The target is a response regulator receiver protein from Oleidesulfovibrio, or possibly one domain of it. The site of interest lies mostly on helices, with contributions from nearby loops and a strand.

The target's sequence is: MATILIADDDPVTRTTLSIMLEDEDHEVYEAADSAETLDLLETTEPHVVFMDMVLPDCEAGEGITRVRRAAPAVTIIAMTGQPDTARFSAMARDAGCKECLIKPFEKNRVLALTRKVLAARGHKV

The binder is a nanobody of 121 residues, which starts as: QVQLQESGGGLVQAGGSLRLSCAASRSLRHFTSLNWYRQPPGMQRELVATITNDGSTKYADSVKGRFTISRDRARNTVYLQMNSLKPEDTGVYYCNARFETIAYSYRGEYWGQGTQVTVSS

Residues are numbered sequentially along each chain, not by an antibody scheme. All structures and effects on binding here are computed rather than measured, so they may be mistaken. Each mutant is compared with its parent, the best design up to that point.

How does F99N, in the binder's CDR3 loop, affect the favourability of binding? It is predicted to go down. Neither parent nor mutant can be placed reliably on the target, so contacts cannot say why. Trading an aromatic ring for a small polar amide may remove useful nonpolar surface. Phe99 stays.

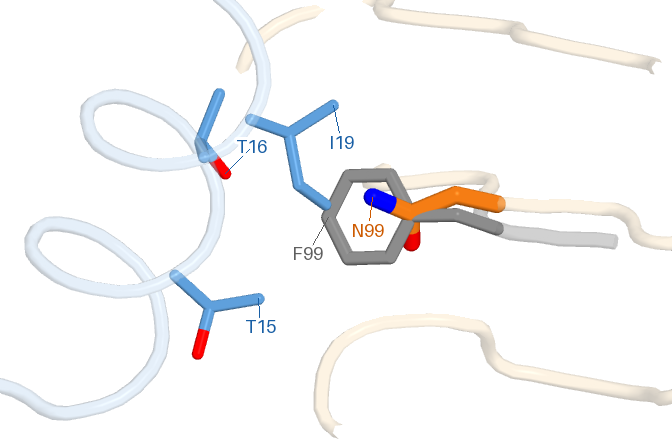
F99N is shown with the old side chain in gray, the new one in orange, and target residues Thr15, Thr16 and Ile19 in blue. Here and below, any dashes link polar atoms that lie close in one sampled model; the text counts only contacts that most of the models share.

How would you rate Y104W, also in CDR3? It is most likely harmful to predicted binding. Tryptophan is bulkier than tyrosine and lacks its hydroxyl, but the binder's position is still uncertain, and either difference could matter. Tyr104 stays.

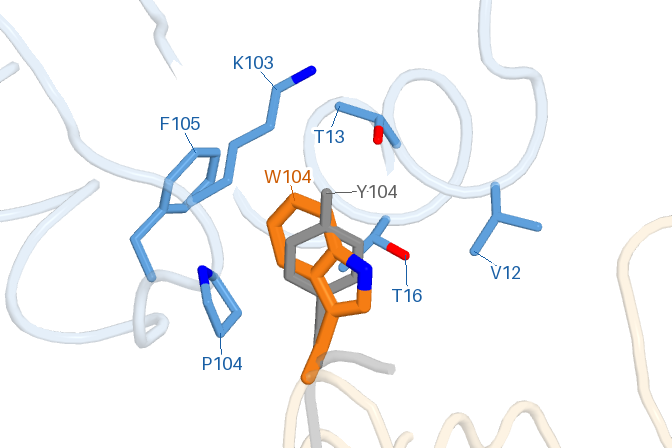
Y104W is shown with target residues Val12, Thr13, Thr16, Lys103, Pro104 and Phe105.

Does R26Q, in CDR1, reduce affinity for the target? Yes, modelled affinity seems to decrease. Glutamine removes a positive charge, which might matter at a site with several acidic residues, though there is no trustworthy complex to check this against. The change is dropped.

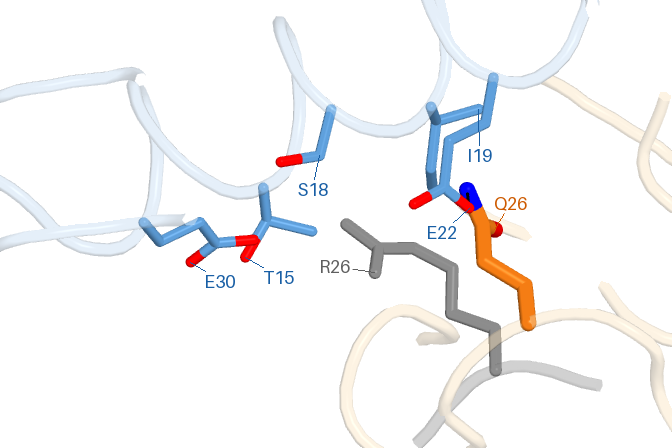
R26Q is shown with target residues Thr15, Ser18, Ile19, Glu22 and Glu30.

What does A103R, in CDR3, do to the favourability of binding? The prediction goes up, and this mutant becomes the parent. The binder now has a credible position on the target, where its Arg103 forms a salt bridge with the target's Asp10 and rests against Val12. The long, charged side chain may help settle the loop at this stage, although seeing a salt bridge does not show that binding depends on it.

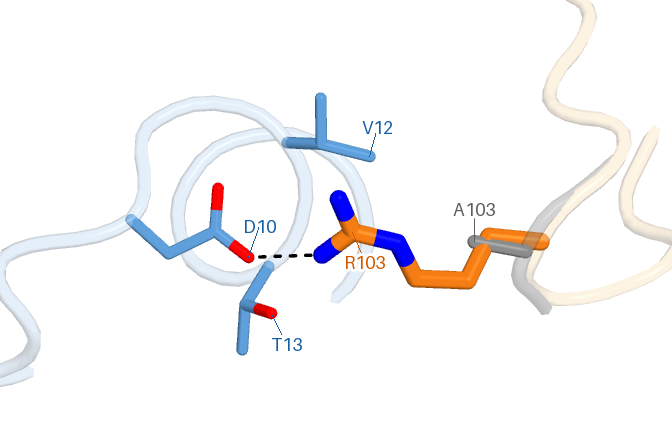
A103R is shown with target residues Asp10, Val12 and Thr13.

How does the nearby change T101V rate? It is most likely beneficial in the model, and it is carried forward. The binder's Thr101 lies against the target's Thr16, whereas Val101 only grazes Val12, Thr15, Thr16 and Ile19. Replacing a hydroxyl with a methyl may suit this fairly nonpolar helix face.

Other contacts shift too. The binder's Arg29 gains salt bridges with the target's Glu22 and Glu30, while its Arg26 loses one with Glu30 and its Phe99 leaves Thr15. A backbone hydrogen bond from the binder's Gln1 moves from Glu22 to Asp23. The benefit may therefore come from a wider resettling.

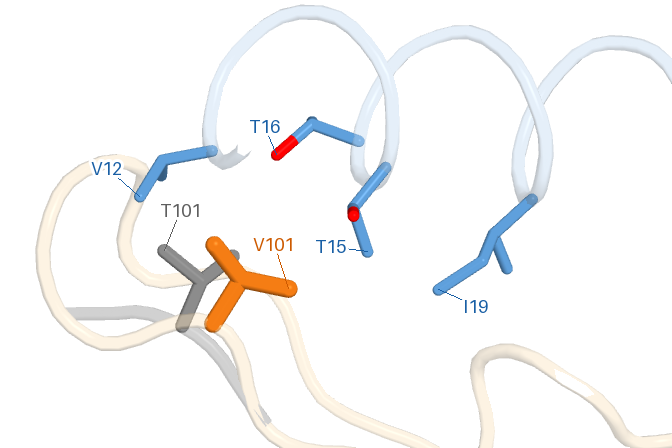
T101V is shown with target residues Val12, Thr15, Thr16 and Ile19.

Does R29K, in CDR1, lower affinity? Yes, computed affinity seems to fall, so Arg29 stays. Arginine bridges to both Glu22 and Glu30 of the target, while lysine hardly reaches Glu30. The binder's His30 also loses a hydrogen bond to the target's Thr15, although its Tyr110 gains contact with Asp23. Since the charge is unchanged, arginine's longer reach and broad guanidinium group probably make the difference.

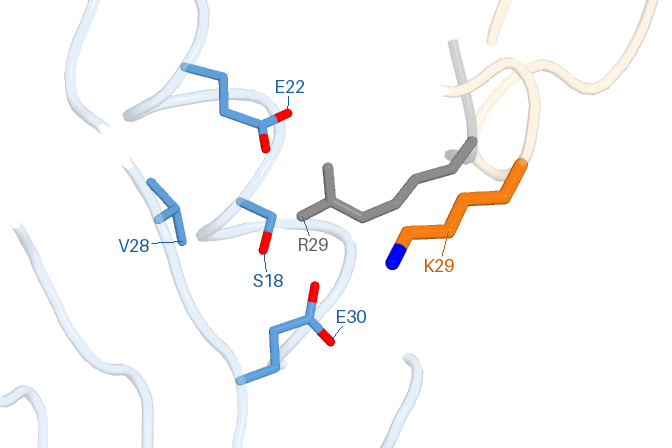
R29K is shown with target residues Ser18, Glu22, Val28 and Glu30.

How is binding affected by the CDR3 pair G108L/Y110R? Its predicted favourability rises, and both changes enter the parent. Gly108 has no lasting contact with the target, but Leu108 lies against Ile19 and Asp23. At binder position 110, tyrosine's hydrogen bond to Asp23 gives way to an arginine salt bridge.

Elsewhere in the binder, Phe31 gains contact with the target's Ile19, and Phe99 and Val101 with Thr16, while Tyr106 leaves Ile19 and His30 loses its hydrogen bond to Thr15. Added nonpolar surface and charge pairing are both plausible causes, but neither change is tested alone.

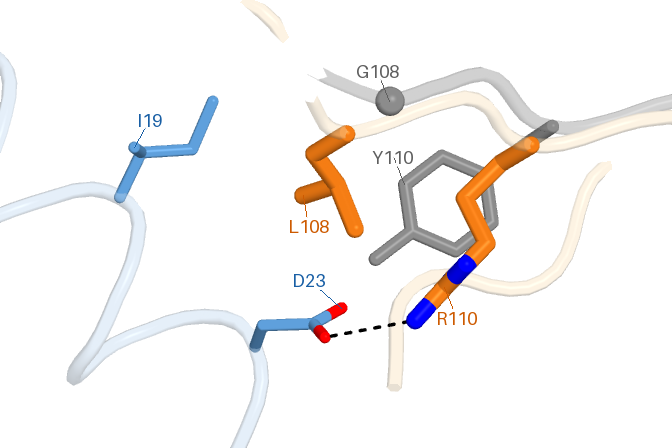
G108L/Y110R is shown with target residues Ile19 and Asp23.

How would you rate R98D, a charge reversal in CDR3? It is most likely neutral for predicted binding. Neither arginine nor aspartate makes a persistent contact with the target here, which probably explains why such a drastic swap matters so little. The parent keeps Arg98.

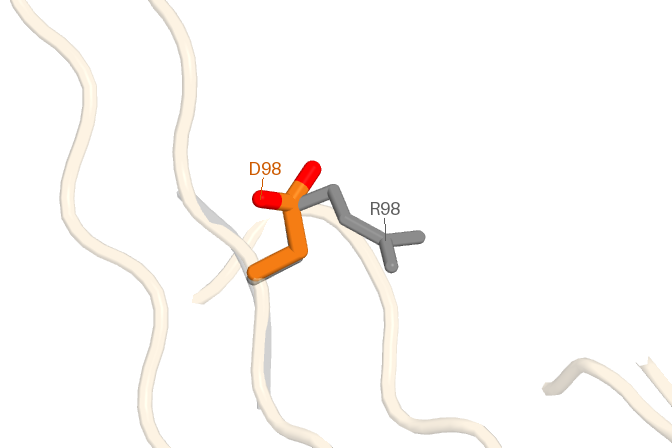
R98D is shown with no target residue close enough to be drawn.

Does F99H/Y104F reduce affinity? Yes, modelled affinity drops sharply, and the pair is discarded. The binder's Phe99 touches the target's Thr15, Thr16 and Ile19, while His99 keeps only Ile19. The binder's Phe104 retains tyrosine's contacts with target residues Val12, Thr13, Thr16, Pro104 and Phe105, but loses the hydrogen bond to Thr13.

The binder's Arg103 picks up a hydrogen bond to Thr13, and its Val101 leaves Thr16. The missing hydroxyl, the smaller and more polar ring at position 99, or both could be responsible.

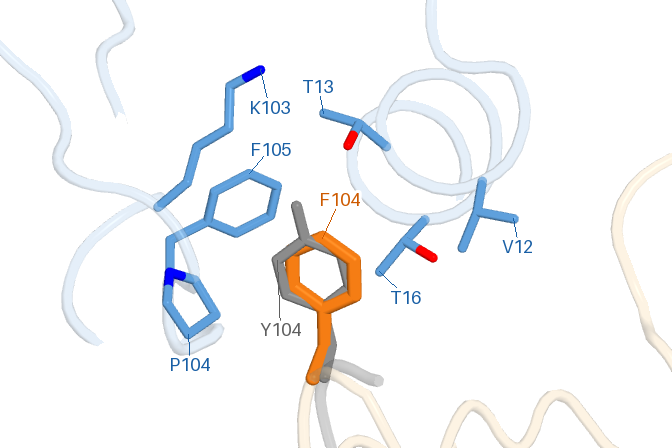
Y104F is shown with target residues Val12, Thr13, Thr16, Lys103, Pro104 and Phe105.

What happens to the favourability of binding with L108R? It falls a long way in the prediction, so Leu108 stays. Arg108 still lies against the target's Ile19 and Asp23, and even adds a salt bridge with Asp23, but it brings positive charge close to the target's Lys107. The binder also loses Gln1's backbone hydrogen bond with Asp23, Phe31's contact with Ile19 and Val101's with Thr16. Repulsion and disturbed packing probably outweigh the new bridge.

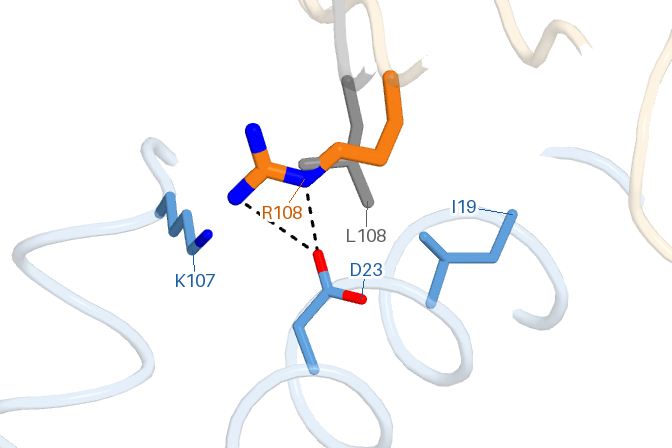
L108R is shown with target residues Ile19, Asp23 and Lys107.

How does Y104W rate in the present parent? It is most likely very harmful to computed binding, and it is not kept. Tryptophan still meets the target's Thr13, Thr16, Pro104 and Phe105, but gives up the contact with Val12 and the hydrogen bond to Thr13. The binder's Val101 again leaves Thr16. Both replacements for Tyr104 lose that hydrogen bond, suggesting that this spot suits a ring with a well-placed hydroxyl.

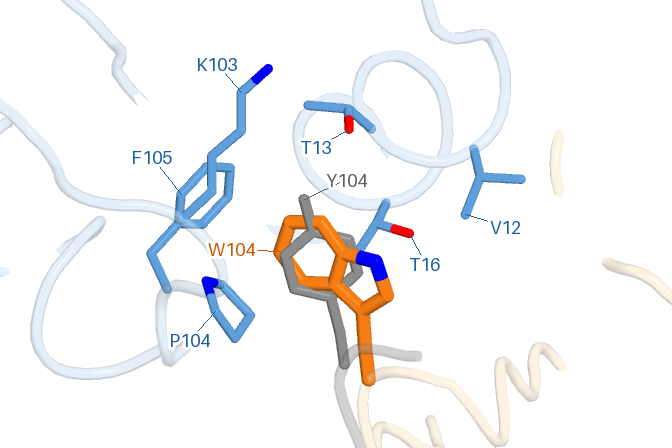
Y104W is shown among target residues Val12, Thr13, Thr16, Lys103, Pro104 and Phe105.

Does F99W weaken affinity? No, predicted affinity seems to increase, and this mutant becomes the parent. Trp99 touches only the target's Ile19, where phenylalanine also reaches Thr15 and Thr16. The binder's Tyr106 regains Ile19, but its Phe31 leaves Ile19, its Val101 leaves Thr16, and its Arg26 loses a salt bridge with Asp25.

These contacts do not explain the gain. A preference for a large, mostly nonpolar ring would at least fit the asparagine and histidine mutants too.

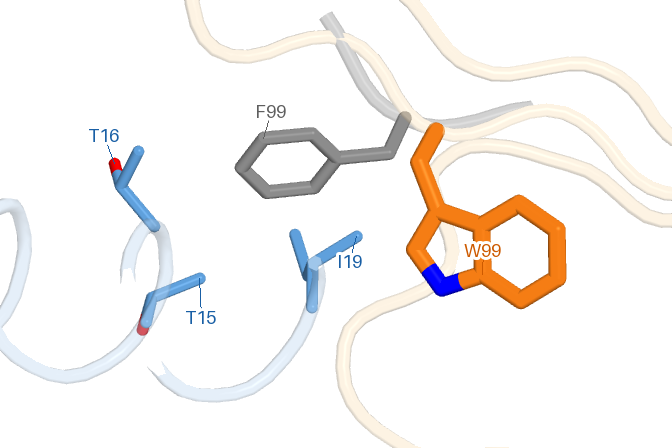
F99W is shown with target residues Thr15, Thr16 and Ile19.

How does Y106F, in CDR3, affect the favourability of binding? It is essentially unaffected in the model. Either ring lies against the target's Ile19, Met20 and Lys107, so the hydroxyl seems dispensable here. The parent keeps Tyr106.

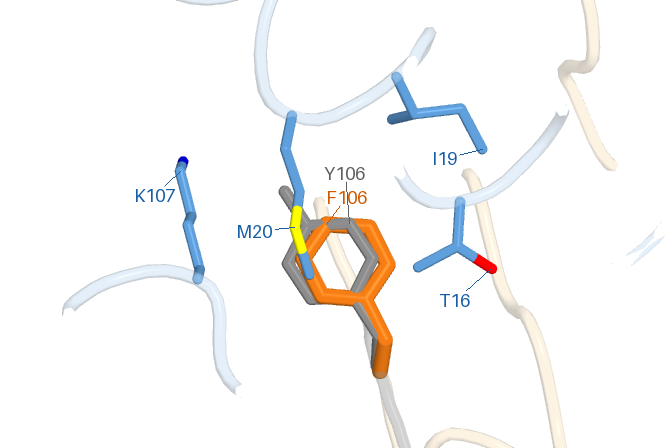
Y106F is shown with target residues Thr16, Ile19, Met20 and Lys107.

How would you rate R103A, which restores the starting residue? It is most likely neutral for modelled binding, and the parent stands. Alanine loses the salt bridge with the target's Asp10 and only brushes Val12. The binder's Gln1 and Tyr104 also lose packing against Asp23 and Thr13, respectively. Although arginine helps the starting design, the changes made since may hold the binder in place without it.

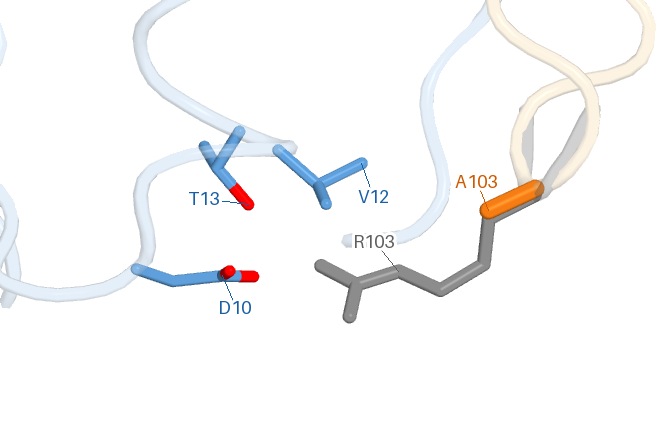
R103A is shown with target residues Asp10, Val12 and Thr13.

Does R103Y reduce affinity? No, computed affinity seems steady. Tyrosine keeps the contact with the target's Val12 but forms no salt bridge with Asp10, and the binder's Arg26 loses a hydrogen bond to the backbone of the target's Glu22. This again suggests that the Asp10 bridge adds little in this parent, which keeps Arg103.

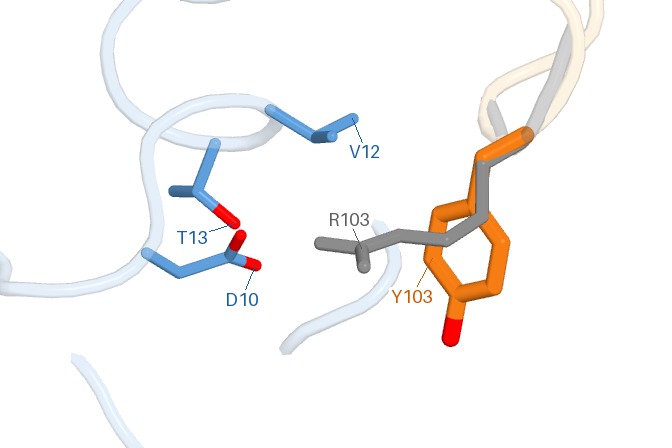
R103Y is shown with target residues Asp10, Val12 and Thr13.

The best design overall carries F99W/T101V/A103R/G108L/Y110R. It is predicted to bind far better than the starting nanobody, and its interface is modelled with confidence.

Its sequence is: QVQLQESGGGLVQAGGSLRLSCAASRSLRHFTSLNWYRQPPGMQRELVATITNDGSTKYADSVKGRFTISRDRARNTVYLQMNSLKPEDTGVYYCNARWEVIRYSYRLERWGQGTQVTVSS

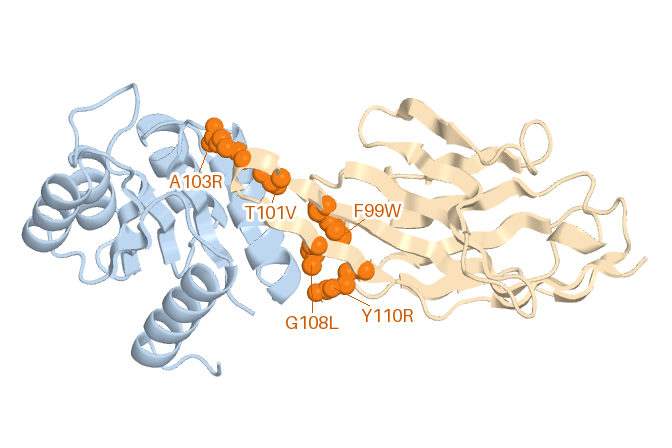
The whole final complex is shown with the target in pale blue, the binder in pale orange, and the side chains that differ from the start as orange spheres.

Against this target, the predictions favour a CDR3 that covers the helical surface with aromatic and nonpolar side chains. They prefer tyrosine at binder position 104, hydrogen bonded to the target's Thr13, along with tryptophan at 99 against Ile19 and valine at 101. Either tyrosine or phenylalanine serves at 106.

At the acidic part of the site, they favour the binder's Arg29 spanning the target's Glu22 and Glu30, its Arg26 beside Glu22, and its Leu108 and Arg110 together at Asp23. Binder position 103 is tolerant once the rest is in place, and 98 accepts a charge reversal. The predictions argue against a small polar residue at 99, replacing Tyr104, glutamine at 26, lysine at 29, and a positive charge at 108, next to the target's Lys107.